# Substitutions in a minibinder against a Gcp-like domain-containing protein

The target was a Gcp-like domain-containing protein from the Patescibacteria group.

Target sequence: MRLAICAQDINSITFRVVTDAGEEHETTVEVQPEGYLQALDQTLKEWKIIPKDLSEVLVVTGPGSFTASRVSTTIGNGLAFAQGIPIRGIENRENLSLGDLLSRSPFEQQTYVLPSYDRPPDITKQKKRNGDKEPD

Starting minibinder: QFFSEDFKYIRIIVLAFFFIDFFLGENGEEVKEKKAKLYEAEKNLNSDFSEEEVKEVAKRFLEKVKQ

Co-folded model of the target and the binder:
């Protein structure tokens, strides 16, 4: 089964699963970020799915609040690592449904996914530490 | 506290990843404070794990990633 996780709204988290037979389940839980993991556990339980039934994780990395994006992405990474399954991250700026996101592309194997913020990370900082220490 | 047995391993992995993010992130001080609050909140929800257990899992993950 393929699981999608989306917390673009600070007040809720949405989970969606697609079975190998194409059956779909989707639940939105009104909860703050510290409750996201418990909400995932409860949602899978209600669907009668255990984590080892999962074959892939898709996480919507943003746009969204710092807290919601980071907690949901960390949960996705932890779940995928614990189960030894691939994870994908995607920015959903177009506000596509999770069904559309899950159906768009084949899975791509990743080690882990980074959360998105209002501005992208600046990867050039490391080079600045090496060479730009007080010019005289 | 309501977690299924199937989530026990997932819980400690996720908590370890929050620990890594809090202690190893090289972000501005503003982000550091937010990360610390996130870790404390998740730790409190999973208080059945000791801090030592969480740190050990984090350490093993970091050792794997180093190669």
């Amino acid at each position: 089964m393929r699981l999608a996780i989306c917390a673009q709204d600070i007040n809720s988290i949405t989970f969606r699963v697609v079975t190998d037979a194409g059956e779909e389940h989707e639940t939105t839980v009104e909860v703050q970020p510290e409750g996201y993991l418990q909400a995932l556990d409860q949602t899978l339980k209600e669907w009668k799915i255990i984590p080892k039934d999962l074959s892939e994780v898709l996480v919507v990395t943003g746009p969204g609040s710092f807290t919601a994006s980071r907690v949901s992405t960390t949960i996705g990474n932890g779940l995928a690592f614990a189960q030894g399954i691939p994870i994908r991250g995607i920015e959903n700026r177009e506000n596509l449904s999770l069904g559309d996101l899950l159906s768009r592309s084949p899975f791509e194997q990743q080690t882990y996914v980074l959360p998105s913020y209002d501005r992208p990370p600046d990867i050039t900082k490391q080079k600045k530490r090496n060479g730009d220490k007080e010019p005289d | 506290q309501f977690f299924s047995e199937d989530f026990k391993y997932i819980r400690i992995i996720v908590l370890a990843f929050f620990f890594i993010d809090f202690f190893l992130g090289e972000n501005g001080e503003e982000v550091k404070e937010k990360k610390a609050k996130l870790y404390e909140a998740e730790k409190n929800l999973n208080s059945d794990f000791s801090e030592e257990e969480v740190k050990e899992v984090a350490k093993r993950f970091l050792e794997k990633v180093k190669q």

Nothing was measured experimentally; all structures and effects on binding were computed predictions.

## F2Y + F61H

When F2Y + F61H was introduced into the starting design, predicted binding held steady. Y2 kept the hydrogen bond to target Q38, which used the binder's backbone, and H61 replaced phenylalanine against target F81. The starting sequence remained the working design.

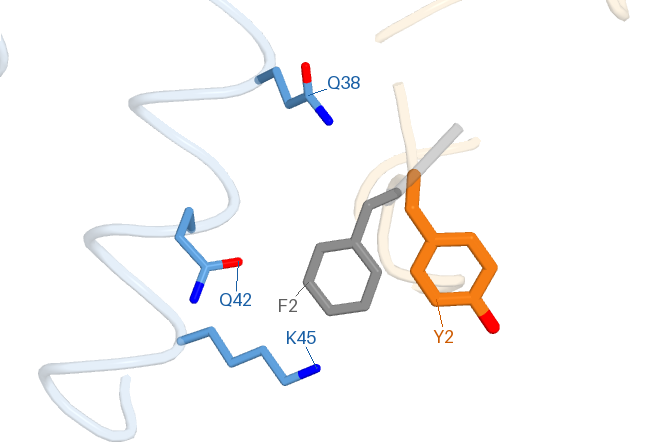
F2Y near target Q38, Q42 and K45, with the old side chain gray, the new one orange and target residues blue. Only one of the repeated predictions is pictured each time, with dashes for its possible hydrogen bonds; the text follows the consensus of the predictions, so the two can differ.

## F7A + F17Y

Once F7A + F17Y was introduced, the modelled interaction weakened sharply, and the binder could not be placed reliably. In the first helix, F7 had lain against target L37, L40, D41, L44 and P51, and F17 against target N77, G78 and F81. Alanine probably left the largely hydrophobic first site unfilled, although the hydroxyl of Y17 may also have interfered.

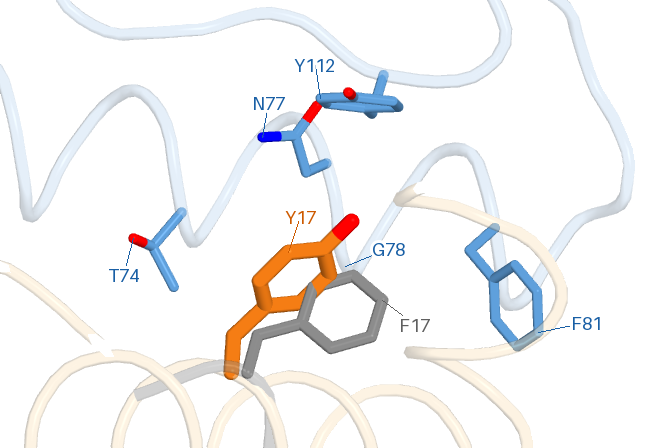
F17Y near target T74, N77, G78 and F81.

## S4Y + E42R

Variant S4Y + E42R showed a large loss in predicted affinity, with no dependable binding geometry. S4, in the N-terminal loop, had hydrogen-bonded to target D41 through both backbone and side chain, whereas binder E42 only grazed the target. Losing serine's compact hydrogen-bond donor was a plausible cause, though not an isolated one.

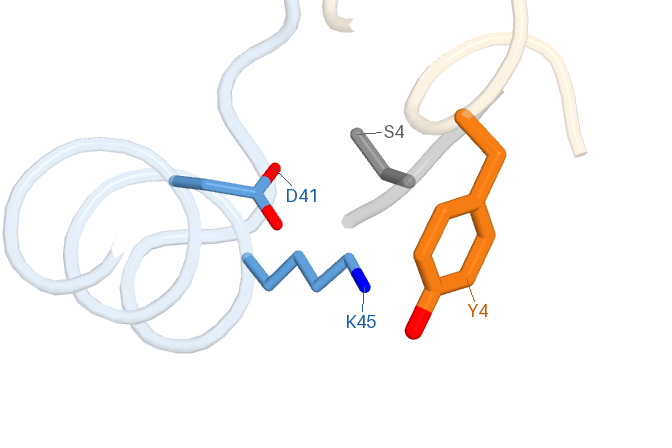
S4Y beside target D41 and K45.

## F7L + R11K

The computed effect of F7L + R11K was strongly unfavorable, again leaving the binder's placement uncertain. Both substitutions were conservative, but leucine may have been too small for the site F7 filled, as alanine may have been. Lysine could also have disturbed the contact of R11 with target L37.

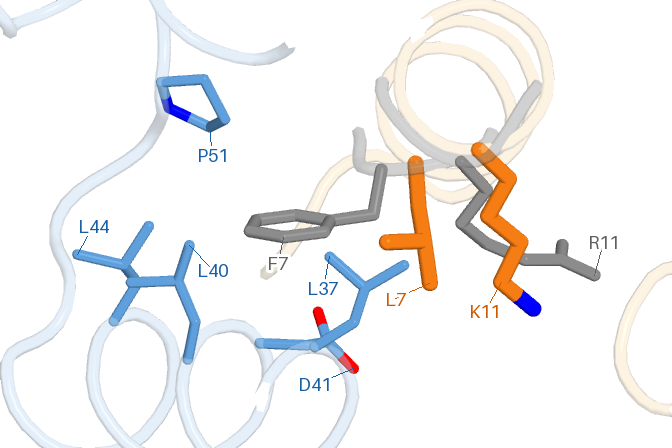
F7L and R11K near target L37, L40, D41, L44 and P51.

## F17I + V31D

With F17I + V31D, predicted binding improved. The binder shifted, and I17 met target T74 and N77, giving up target G78 and F81. D31, in the second helix, kept valine's contact with target F66 and added a salt bridge to target R119. Binder V65 reached target Y112, while V14 left target I75 and G78. Either the branched side chain or the new charge pair could have been responsible, and the variant became the working design.

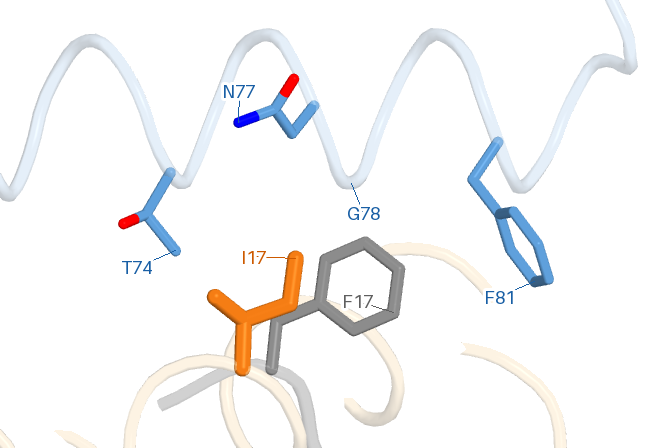
F17I beside target T74, N77, G78 and F81.

## D21E + V65T

After D21E + V65T, the modelled interaction persisted essentially unaltered. The longer E21 preserved the salt bridge to target R70, and threonine, shaped much like valine, still rested against target Y112. Neither substitution was retained.

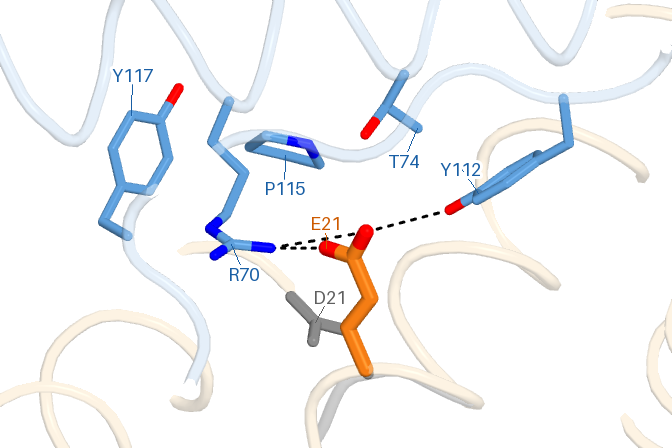
D21E near target R70, T74 and Y117.

## A41R + V65I

Variant A41R + V65I gained predicted affinity. In the second helix, A41 had scarcely reached target E34, whereas arginine lay along it and formed a salt bridge. I65 lacked valine's steady contact with target Y112, so the charge pair seemed the likelier source of the gain. Both substitutions entered the working design.

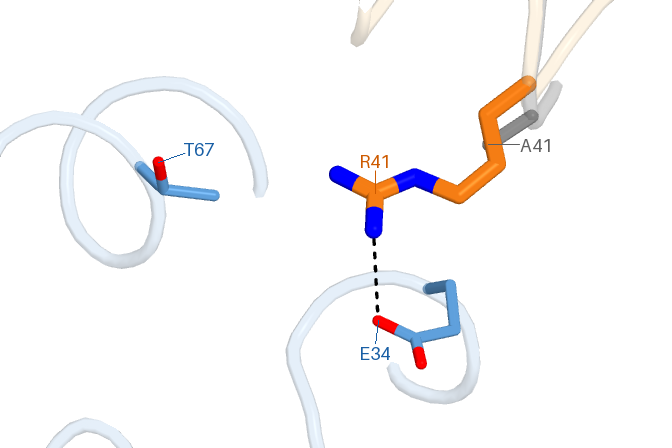
A41R near target E34 and T67.

## G28T + K34V + L38F

The predicted effect of G28T + K34V + L38F was highly unfavorable. Binder residue 34 moved from target F66 to P33 and T67, and binder residue 38 from target T67 and R70 to E34, L37 and V71. T28, like the loop glycine before it, made no lasting contact. The N-terminal residues lost contacts with target L37 and Q38, suggesting that the rearranged second helix had displaced the binder.

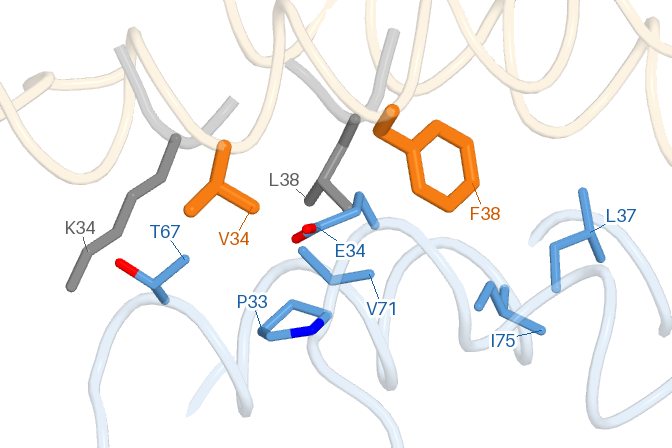
L38F and K34V near target P33, E34, L37, T67 and V71, with the old binder superimposed on the new pose.

## R41I + K64Y

When R41I + K64Y was introduced, predicted binding declined. I41 touched target P33 and E34 but could not form arginine's salt bridge, the probable cost. Y64, in the third helix, kept lysine's contact with target F81 and also reached target T111. The working design was unchanged.

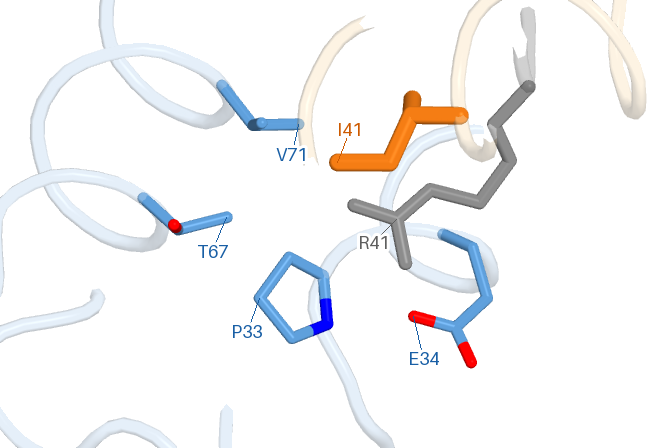
R41I near target P33, E34, T67 and V71.

## I10V + I17L + L24W

Once I10V + I17L + L24W was introduced, the computed interaction weakened. V10 still met target P51 and L79, L17 still met target T74 and N77, and residue 24 stayed off the interface. These contacts did not explain the decline, although the binder shifted and F2 lost its hydrogen bond to target Q38.

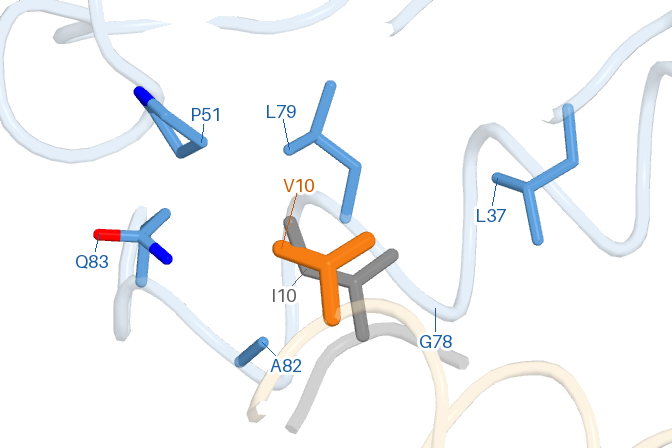
I10V near target P51, L79 and A82.

## R60K + I65Q

Variant R60K + I65Q showed no appreciable change in predicted affinity. Lysine, like arginine, only brushed target F81. Q65 formed a hydrogen bond to target T111 that isoleucine could not, perhaps worth little where water competed for it. The pair was not kept.

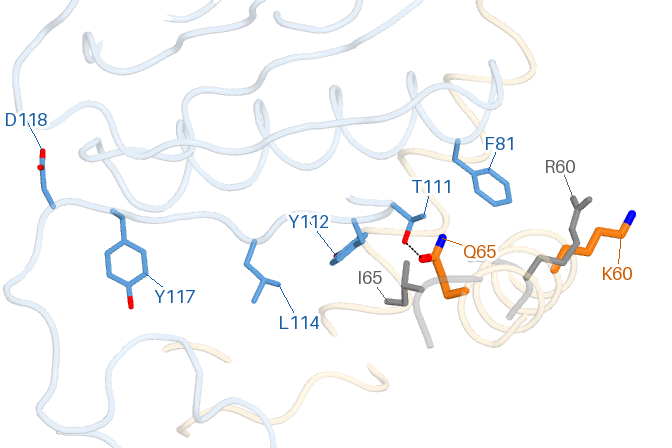
I65Q and R60K near target F81, T111 and Y112.

## F3M + D21A

The modelled effect of F3M + D21A was unfavorable. Methionine retained the contacts of F3 with target L37, Q38 and D41, but alanine abolished the salt bridge to target R70. Since glutamate had been tolerated at binder position 21, the missing negative charge was a reasonable explanation.

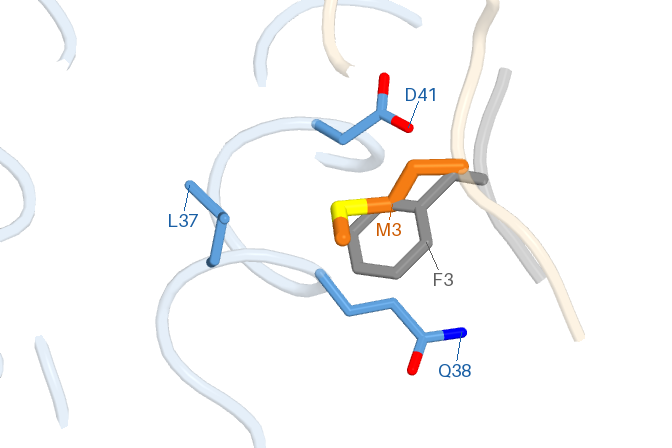
F3M beside target L37, Q38 and D41.

## I17R + L38F

With I17R + L38F, predicted binding fell steeply, and no trustworthy complex emerged. Arginine put a long, charged side chain where isoleucine had fitted against target T74 and N77. Phenylalanine again replaced the leucine beside target T67 and R70. Both variants containing L38F fared badly, suggesting limited room there, though it was never tested alone.

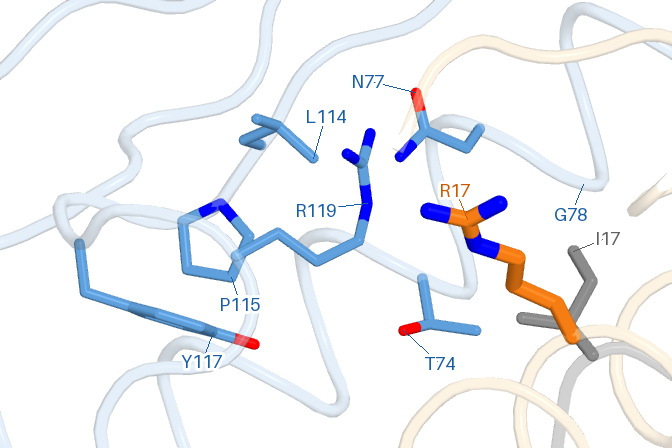
I17R near target T74, N77 and R119.

## R11Q + D21R + K66G

After R11Q + D21R + K66G, the predicted interaction weakened greatly. R21 hydrogen-bonded to target T74 and the backbone of target R70, but replaced a salt bridge with a like charge, consistent with a preference for an acid there. Q11 largely withdrew from target L37, and binder residue 66 remained away from the target.

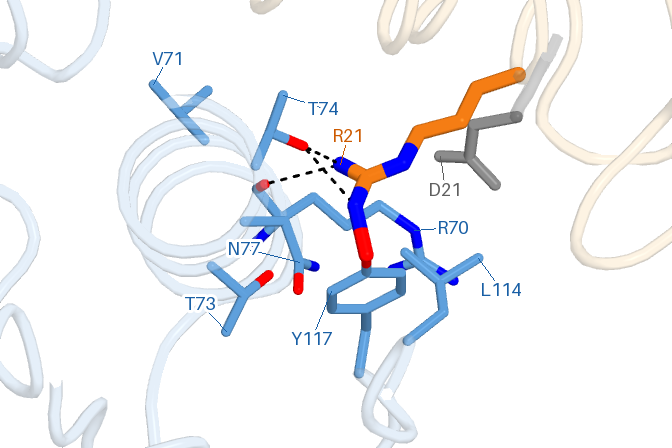
D21R near target R70, T74 and N77.

## I10F + G25D

Variant I10F + G25D suffered a large loss in predicted affinity. F10 kept contact with target L79 but lost P51, and the binder's first two residues parted from target Q38. The ring may have been too bulky; alternatively, D25, which like glycine made no steady target contact, may have strained its loop.

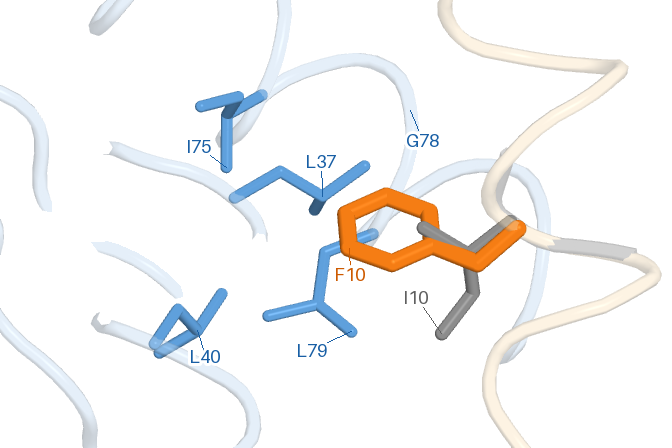
I10F near target L37, L40, I75 and L79, with the old binder superimposed on the new pose.

## S4F + L24I + K34M

The computed effect of S4F + L24I + K34M was unfavorable. F4 kept the backbone hydrogen bond to target D41 and reached target L44, K45, I50 and P51, but sacrificed serine's side-chain bond. Neighboring binder residues lost contacts with target L37 and Q38. M34 still met target F66 and residue 24 stayed clear, so, as with tyrosine, a ring at position 4 seemed a poor exchange.

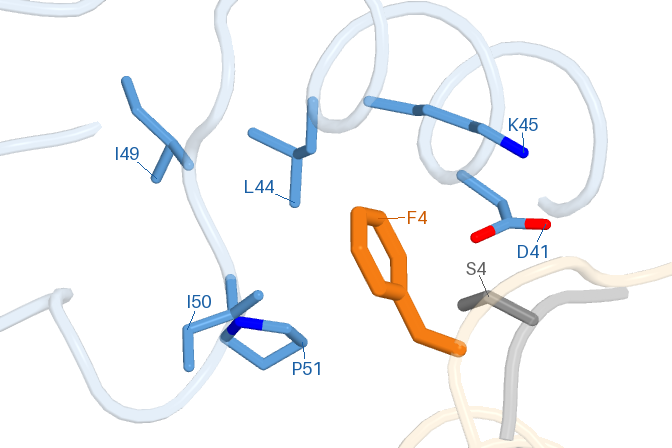
S4F near target D41, L44, K45, I50 and P51.

## F61Y + K64Y + K66N

When F61Y + K64Y + K66N was introduced, predicted binding improved. Both tyrosines lay against target F81, as their predecessors had, and Y64 extended to target T111; N66, like lysine, made no steady contact. Added aromatic surface may have helped. K64Y had earlier accompanied a decline, but there the R41 salt bridge was missing. All three substitutions were carried forward.

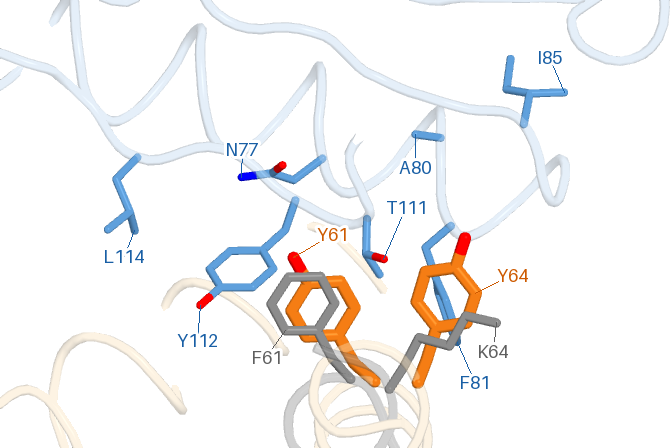
F61Y and K64Y near target F81, T111 and Y112.

## The final design and the target's preferences

The best design carried F17I + V31D + A41R + F61Y + K64Y + V65I + K66N. It had a confidently modelled interface and was predicted to bind far better than the starting design.

Final sequence: QFFSEDFKYIRIIVLAIFFIDFFLGENGEEDKEKKAKLYEREKNLNSDFSEEEVKEVAKRYLEYINQ

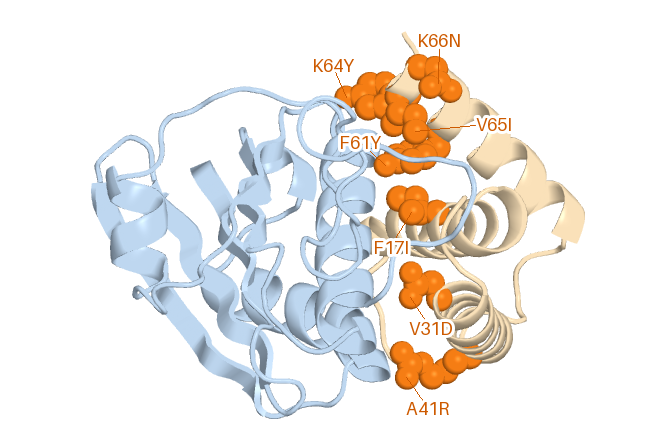
The whole final complex, with the target pale blue, the binder pale orange and side chains differing from the start as orange spheres.

Because substitutions were always combined, preferences at single positions remained inferences. The predictions favored a large aromatic residue at binder position 7, against target L37, L40 and L44, and isoleucine at 10 and 17, against target P51 and L79 and target T74 and N77 respectively. They also favored serine at binder position 4 for target D41, an acid at 21 for target R70, arginine at 41 for target E34, leucine at 38 beside target T67, and tyrosines at 61 and 64 around target F81. Binder D31 retained contact with target F66, although its salt bridge was absent from the final model.

The predictions argued against shrinking binder F7, placing rings at 4, 10 or 38, putting arginine at 17, or removing the complementary charges at 21 and 41. Additional contacts did not ensure a predicted gain, particularly when the binder's N-terminal loop was pulled away from target Q38.